A binder for this site on the regulatory protein RecX has to satisfy mixed chemistry. Its helices and loops place greasy leucines and aromatic rings beside charged side chains and exposed backbone, so any surface that covers them must also supply polar partners.

The target sequence is: MLRQAALSLLAQREQSEGELLRKLGRRFPGFDSLKAEVIAQLQSDGLQSDVRLAESYVRYRSQRGQGPNKIRNELSQKGVASSLITESLNDESIDWVALARFVVEKRFGESLVSSDLEPKERARRSRFLQQRGFHYEHISAAL

The starting binder, a nanobody, is: EVQLVESGGGVVQPGGSLRLSCVASRIDFSFNYMAWYRQTPGNQRDWLATITSDGATIYADSVKGRFTVSRDNAKNTVYLQMNSLRPEDTALYYCRDQLFDYWGQGTLVTVSS

Modelled complex:
């Protein structure tokens, strides 16, 4: 019954361990040790992995122009461990400075991404990148 | 943007087989859970099968034993092998990304006696 409920949840949506525990806890109050055993068994069977979820999430969101701060907050809300989030965000294939530069150029036009930007316009672009979740160091290097 | 494109639908006799394909473009979905759904006119989309990033599968009872989901990560493609088709399997078939909820446009399967 508990395993079937967990399988039904995973069938409908890819989920973190934390999301599964929360949803199972609402439906099946108590039985914390049994829930942990069921989830561990699903992980052993390849039916759930926080590592794979985090890697997929980071890759997809970064390709859509989201910065690491926003991605971290979203994965944290999904219950992914902080150390795993950090590891996923340190993917060597992701150049956050280049991505920030690409995103701001796409939004504001390539001719406006120069060292000749007026301070007011530079501040406007910095706020845009902050809203996208880019770290201050990435924004500074991209602008 | 991300596109999921289904193919392989068509007209088949009862008892026949079809293999549907779903190709993901503009993003690598090799790490995502993928699913197949179907929809008849006037009804909600019905979940049929899910395949995890590692290849584990989960099936709806209505298709277990007749349908098989598989994936080819090198081609960013998910397949649905449908055997022993029945007129009740006539529907528009969709693939879906189970992490970000992207849907394809669907491929029509008609099982005609």
């Amino acid at each position: 019954m508990l395993r079937q409920a967990a399988l039904s949840l995973l069938a409908q949506r890819e989920q973190s361990e934390g999301e599964l525990l929360r949803k199972l806890g609402r439906r099946f109050p108590g039985f914390d040790s049994l829930k942990a055993e069921v989830i561990a068994q699903l992980q052993s069977d390849g039916l759930q992995s926080d590592v794979r979820l985090a890697e997929s999430y980071v890759r997809y969101r970064s390709q859509r122009g989201q910065g690491p701060n926003k991605i971290r907050n979203e994965l944290s809300q999904k219950g992914v461990a902080s150390s795993l989030i950090t590891e996923s965000l340190n993917d060597e294939s992701i150049d956050w400075v280049a991505l920030a530069r690409f995103v701001v150029e796409k939004r504001f036009g390539e001719s406006l991404v120069s060292s000749d930007l007026e301070p007011k316009e530079r501040a406007r672009r910095s706020r845009f990148l902050q809203q996208r979740g880019f770290h201050y160091e990435h924004i500074s290097a991209a602008l | 943007e991300v596109q999921l494109v289904e193919s392989g639908g068509g007209v088949v006799q009862p008892g026949g087989s079809l293999r549907l394909s779903c190709v993901a473009s503009r993003i690598d979905f090799s790490f995502n859970y993928m699913a197949w759904y179907r929809q008849t006119p006037g009804n909600q989309r019905d979940w049929l099968a899910t395949i995890t990033s590692d290849g584990a599968t989960i099936y709806a009872d209505s298709v277990k034993g007749r349908f098989t989901v598989s994936r080819d990560n090198a081609k960013n493609t998910v397949y649905l092998q449908m055997n022993s088709l029945r007129p009740e399997d006539t529907a528009l078939y969709y693939c879906r990304d189970q992490l970000f909820d992207y849907w394809g446009q669907g491929t029509l399967v008609t099982v005609s006696s």

Residues are numbered sequentially along each chain, not by an antibody scheme. All structures and binding outcomes here are computed, not measured. Each mutant is built from, and compared with, the best design so far, called the baseline. Mutations are always in the binder, and the residues they contact are the target's.

## Mutant 1

Problem: Arg96 in CDR3 hydrogen-bonds to the backbone of the target's Gln12. What does R96M do?

Solution: The mutant is predicted to bind far worse and is discarded. No reliable complex emerges. Methionine is long and flexible like arginine, but it cannot donate the hydrogen bond, which may explain the loss.

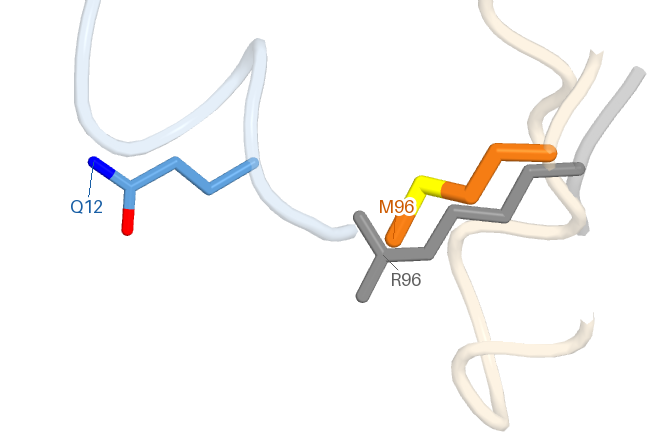
R96M beside the target's Gln12, with the old side chain gray, the new one orange and target residues blue. Each close-up shows one of several predicted models, with close polar atoms joined by dashes; the discussion ignores those that don't recur across predictions.

## Mutant 2

Problem: Asp54 in CDR2 forms a salt bridge with the target's Arg52. How does D54H fare?

Solution: Predicted affinity decreases, so Asp54 stays. The binder's placement becomes uncertain, probably because a mostly neutral histidine cannot replace the negative charge facing arginine.

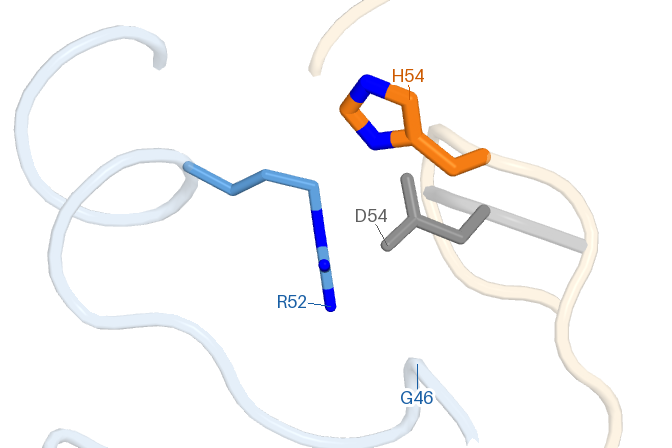
D54H with the target's Gly46 and Arg52.

## Mutant 3

Problem: Ile58 in CDR2 rests against the target's Ala11 and Leu47. What follows from I58F?

Solution: This is a large predicted loss, and the baseline stands. The model settles on no clear arrangement. Phenylalanine is hydrophobic too, so its bulk and flat shape are the likely trouble.

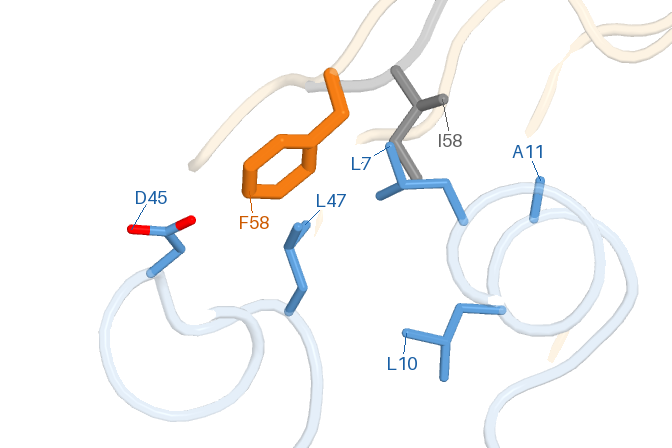
I58F among the target's Leu7, Leu10, Ala11 and Leu47.

## Mutant 4

Problem: Ile58 still lies against the target's Ala11 and Leu47. What about I58K?

Solution: The modelled interaction gets much weaker, and isoleucine is kept. There is no trustworthy structure to inspect, but burying a charge on a nonpolar patch is probably costly.

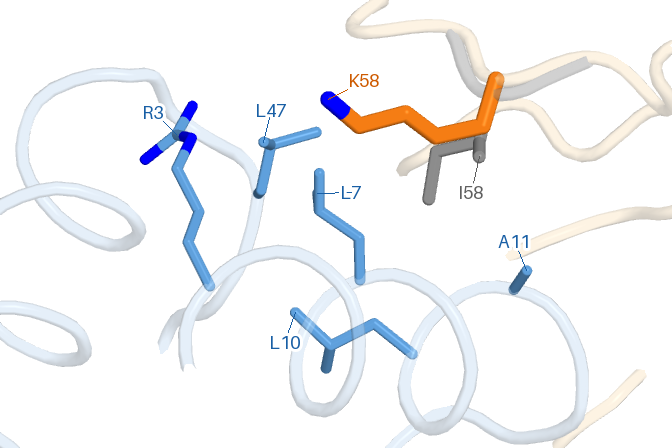
I58K laid onto the baseline's pose, near the target's Arg3, Leu7, Ala11 and Leu47.

## Mutant 5

Problem: Tyr33 in CDR1 lies against the target's Glu14 and hydrogen-bonds to it and to the Leu47 backbone. In CDR2, Asp54 pairs with Arg52, and Ala56 touches Leu47. What does Y33K/D54Q/A56V do?

Solution: The mutant is expected to be a much weaker binder and is dropped. It has no dependable binding position. Losing the acid at 54 would fit mutant 2, though no single mutation can be blamed.

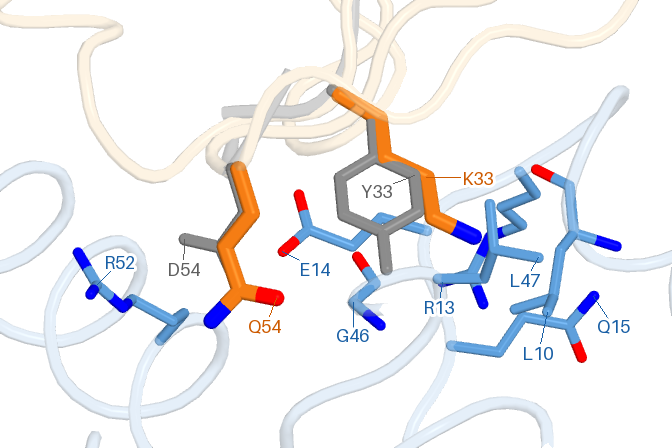
Y33K/D54Q laid onto the baseline's pose, with the target's Glu14, Leu47 and Arg52.

## Mutant 6

Problem: Phe31 in CDR1 covers the target's Ser56 and Arg59, and Ile58 meets Ala11 and Leu47. Tyr102 in CDR3 contacts and hydrogen-bonds to Tyr60. How does F31D/I58Q/Y102L compare?

Solution: Predicted affinity falls sharply, so none is kept. The complex is poorly defined. Two rings and a branched hydrophobic side chain go at once, plausibly removing too much packing.

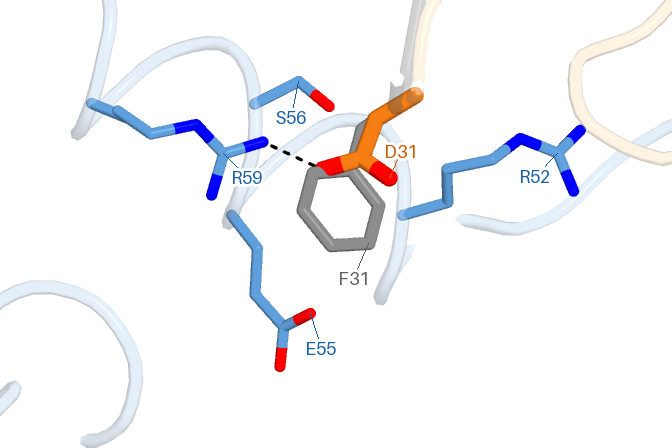
F31D with the target's Glu55, Ser56 and Arg59.

## Mutant 7

Problem: Thr50 in CDR2 touches the target's Ala11 and hydrogen-bonds to its backbone. What is the effect of T50F?

Solution: The mutant is predicted to bind worse, and Thr50 remains. Its docking is uncertain. Phenylalanine lacks the hydroxyl and may be too large so near the target's backbone.

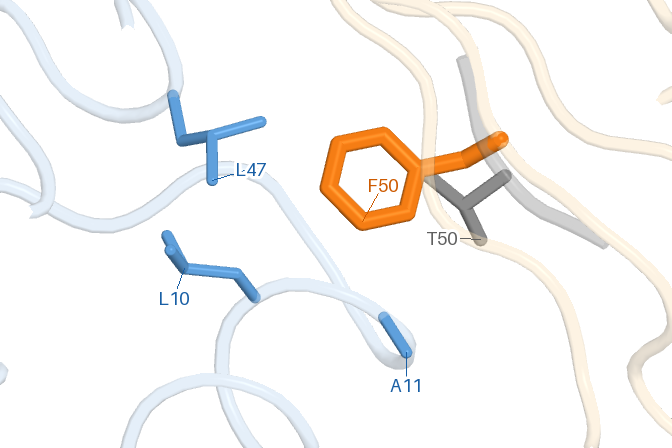
T50F with the target's Leu10, Ala11 and Leu47.

## Mutant 8

Problem: Phe100 in CDR3 lies against the target's Tyr57, Tyr60 and Arg61. What happens with F100G?

Solution: Predicted affinity increases, making this the new baseline. Gly100 only grazes Tyr60, and the binder's Val2 and Ile27 lose their packing against it. The binder's Tyr33 gives up its backbone bond to Glu14 but gains contact with Leu10 and Arg13, plus a hydrogen bond to the Leu10 backbone. Removing the ring seems to let the binder reseat itself.

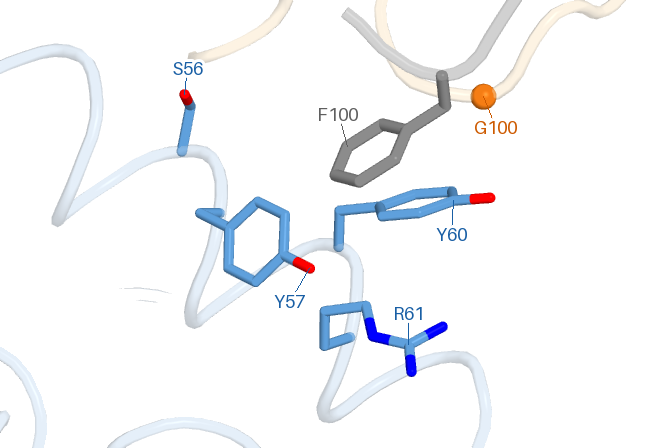
F100G with the target's Tyr57, Tyr60 and Arg61.

## Mutant 9

Problem: Ile27 in CDR1 now just brushes the target's Gln63. What does I27N do?

Solution: The modelled interaction gets stronger, and the mutation is carried forward. Asn27 makes no lasting contact with the target, so the contacts do not explain the gain.

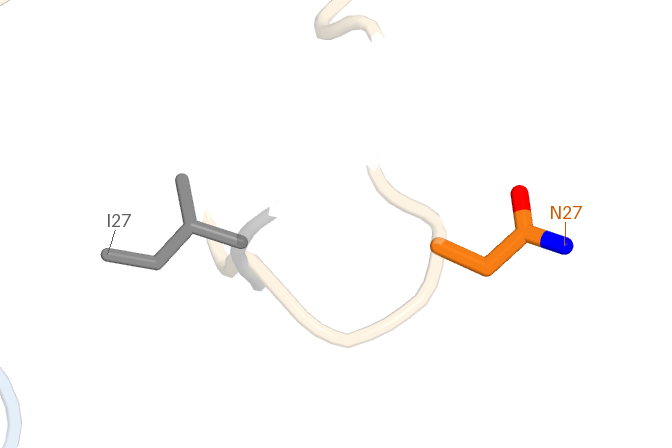
I27N with the old binder laid onto the new pose and no target residue close enough to draw.

## Mutant 10

Problem: In CDR2, Thr52 rests on the target's Arg52, and Ser53 grazes Arg52 and Ser56. Gly100 lightly touches Tyr60. How does T52S/S53N/G100R fare?

Solution: It is a large predicted loss and is set aside. No convincing complex forms in the model. Restoring bulk at 100 may undo the benefit of glycine, but the CDR2 mutations could also be responsible.

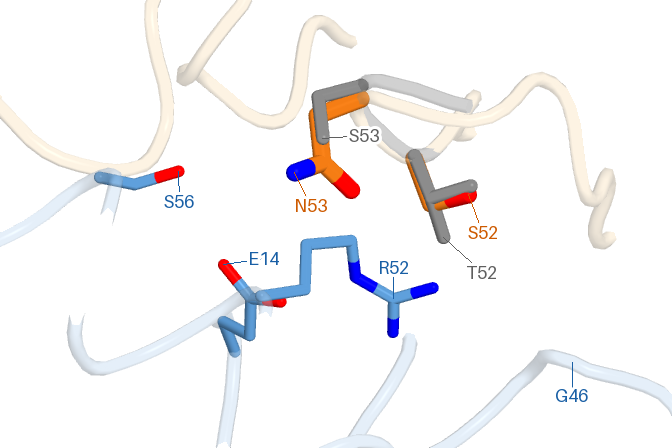
T52S/S53N laid onto the baseline's pose, with the target's Glu14, Arg52 and Ser56.

## Mutant 11

Problem: Asn32 in CDR1 skims the target's Ser56 and Arg59, while Leu99 in CDR3 contacts Ser56, Tyr57 and Tyr60. What follows from N32S/L99N?

Solution: The mutant is predicted to bind better and becomes the baseline. Asn99 hydrogen-bonds to Glu14 and Ser56 while still touching Tyr60, which Ser32 only grazes. The binder's Asp28 adds packing on Arg59 and a hydrogen bond to Gln63, and its Phe31 reaches Glu55. An amide plausibly suits this polar spot better than leucine, though neither mutation is tested alone.

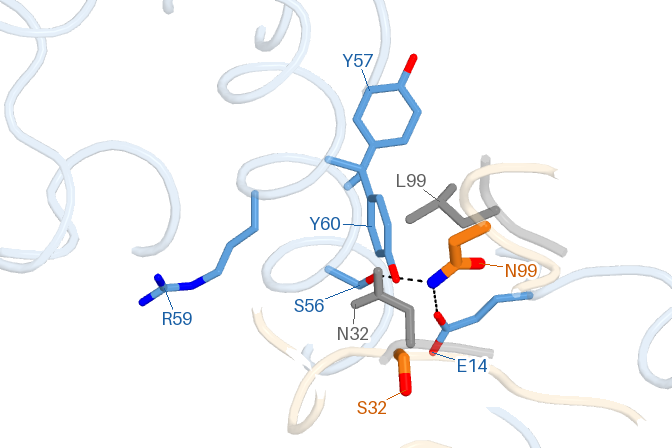
N32S/L99N with the target's Glu14, Ser56 and Tyr60.

## Mutant 12

Problem: Asn27 has no stable partner, Asp54 pairs with the target's Arg52, and Tyr102 now only brushes Arg64. What does N27I/D54E/Y102W do?

Solution: This is a predicted gain, and all three are adopted. Glu54 keeps the salt bridge and also lies along Arg52, Trp102 packs against Tyr60, and the restored Ile27 skims Tyr60 and Gln63. The binder's Arg26 backbone replaces Asp28 in bonding to Gln63, while its Phe31 loses a backbone bond to Ser56. The longer acid and broader ring may both help, but their shares are unknown.

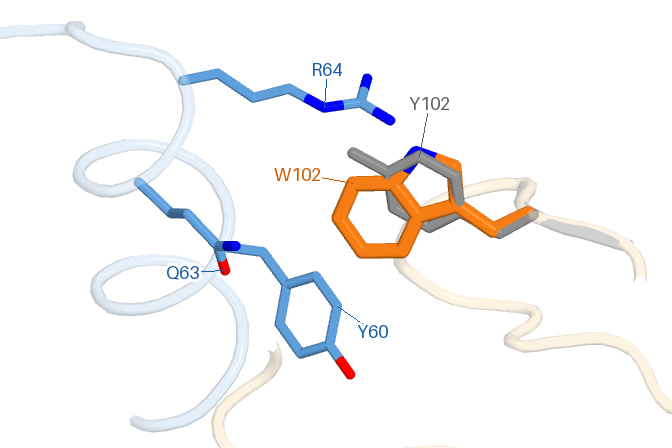
Y102W with the target's Tyr60, Gln63 and Arg64.

## Mutant 13

Problem: Asp28 in CDR1 forms a salt bridge with the target's Arg59, Thr52 touches Arg52, and Ile58 now sits on Leu7, Leu10 and Leu47. How does D28S/T52L/I58L compare?

Solution: The modelled interaction gets far weaker, leaving the baseline unchanged. Ser28 merely grazes Arg59 and Tyr60, Leu52 contacts Leu47 instead of Arg52, and Leu58 trades Leu7 for Ala11. The lost salt bridge is a likely contributor, although altered CDR2 packing may matter too.

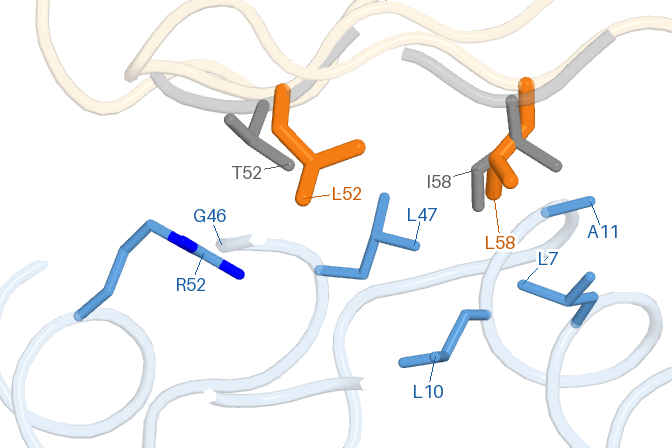
T52L/I58L with the target's Leu7, Leu10, Leu47 and Arg52.

## Mutant 14

Problem: Ile27 skims the target's Tyr60 and Gln63, Ser53 brushes Arg52, and Ala56 rests on Gly46 and Leu47. What is the effect of I27L/S53G/A56G?

Solution: The mutant is expected to be a weaker binder and is not kept. Leu27 and Gly53 have no persistent contacts, and Gly56 only grazes the target. The binder's Thr52 shifts from Arg52 to Gly46 and Leu47, and hydrogen bonds to Gln63 and the Gln12 backbone disappear. Two glycines may loosen CDR2, though neither is isolated.

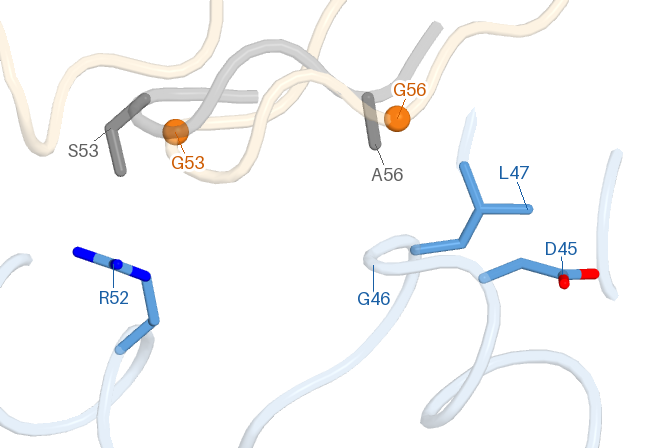
S53G/A56G with the target's Gly46, Leu47 and Arg52.

## Mutant 15

Problem: Phe31 lies across the target's Glu55, Ser56 and Arg59. What happens with F31E?

Solution: Predicted affinity drops steeply, so Phe31 stays. The model cannot place the binder reliably. An acid could pair with Arg59, but it gives up the ring's packing and may be repelled by Glu55, a reading that also fits mutant 6.

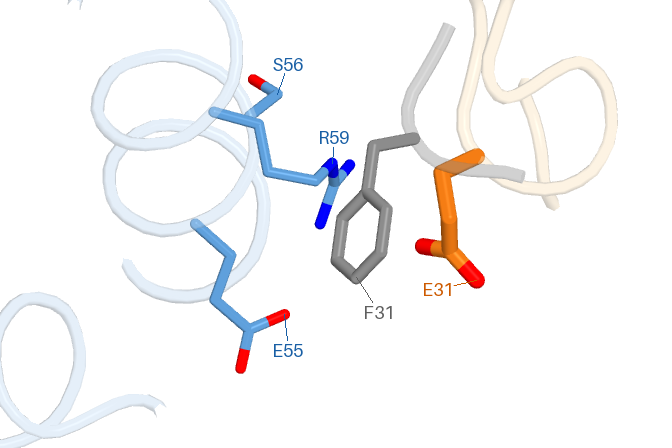
F31E with the target's Glu55, Ser56 and Arg59.

## Mutant 16

Problem: Tyr33 contacts the target's Leu10, Arg13 and Glu14 and hydrogen-bonds to the Leu10 backbone. What does Y33R do?

Solution: Predicted binding is about the same, and tyrosine is retained. Arg33 keeps the hydrogen bond and gains a salt bridge with Glu14, but loses packing on Leu10 and sits near the target's positive Arg52. A few contacts elsewhere also lapse, so gains and costs may cancel.

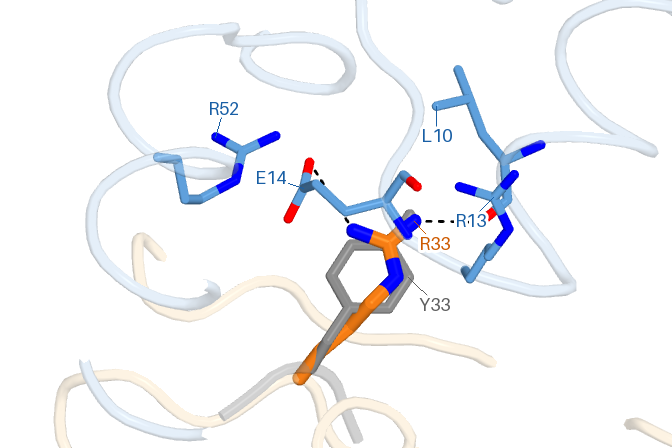
Y33R with the target's Leu10, Arg13, Glu14 and Arg52.

## Mutant 17

Problem: Tyr33 has the same partners, the target's Leu10, Arg13 and Glu14. How does Y33Q fare?

Solution: Predicted affinity is essentially unchanged, and the baseline holds. Gln33 still touches Glu14 and bonds to the Leu10 backbone, while the binder's Ile58 picks up Ala11. Tyrosine, arginine and glutamine all make that hydrogen bond, suggesting it matters more than the ring.

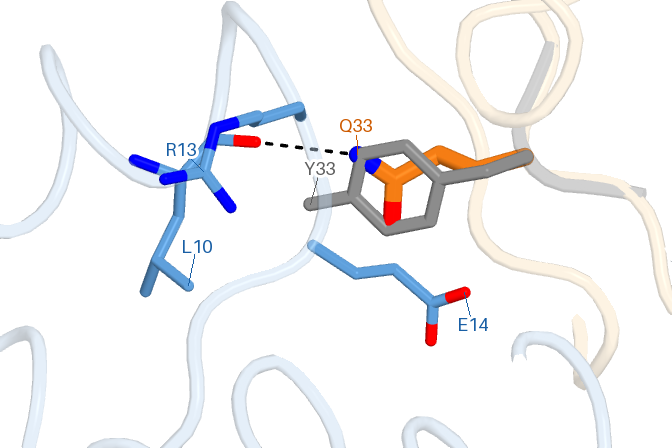
Y33Q with the target's Leu10, Arg13 and Glu14.

## Mutant 18

Problem: Ala56 rests on the target's Gly46 and Leu47, and Arg96 now only brushes Gln12. What follows from A56Y/R96Y?

Solution: The mutant is predicted to bind much worse and is discarded. It yields no credible complex. Tyrosine may crowd the target's loop at Gly46. Alternatively, since both replacements of Arg96 accompany large losses, arginine may support CDR3 in a way its slight contact does not reveal.

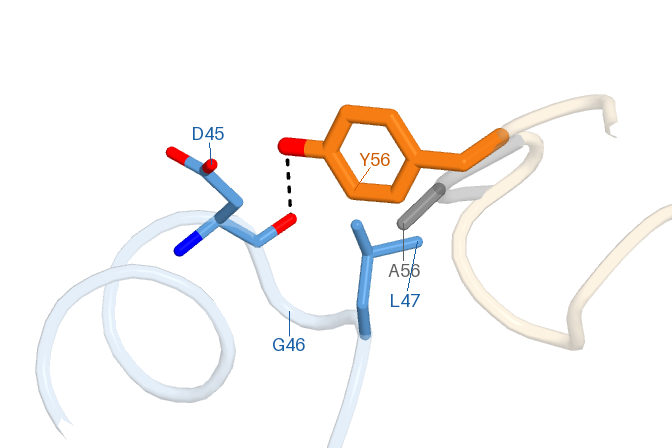
A56Y with the target's Asp45, Gly46 and Leu47.

## What the target wants

The best design is mutant 12, which carries N32S/D54E/L99N/F100G/Y102W, with position 27 back to isoleucine. It has a confidently modelled interface and is predicted to bind far better than the start.

Its sequence is: EVQLVESGGGVVQPGGSLRLSCVASRIDFSFSYMAWYRQTPGNQRDWLATITSEGATIYADSVKGRFTVSRDNAKNTVYLQMNSLRPEDTALYYCRDQNGDWWGQGTLVTVSS

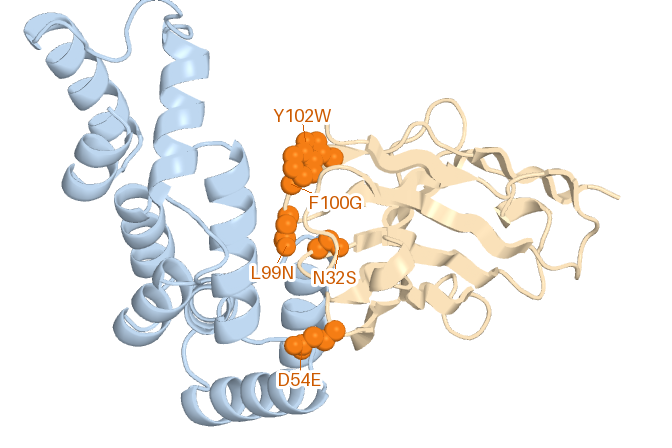
The final complex, with the target pale blue, the binder pale orange and side chains that differ from the start as orange spheres.

The predictions favor acids at binder positions 28 and 54, facing the target's Arg59 and Arg52. They favor Phe31 across the target's Glu55, Ser56 and Arg59, and Ile58 on its leucine patch, with a small Ala56 alongside. Around the target's Tyr60, the preferred combination is a polar Asn99 that also reaches Glu14, a glycine at 100 and a tryptophan at 102, though only the glycine is tested alone.

The target's backbone from Leu10 to Gln12 takes hydrogen bonds from the binder's Tyr33, Thr50 and Gln98. Position 33 tolerates arginine or glutamine, which keep that bond. The predictions argue against replacing Arg96, putting phenylalanine at 50 or 58, placing lysine on the leucine patch, making position 31 acidic, or removing either salt bridge.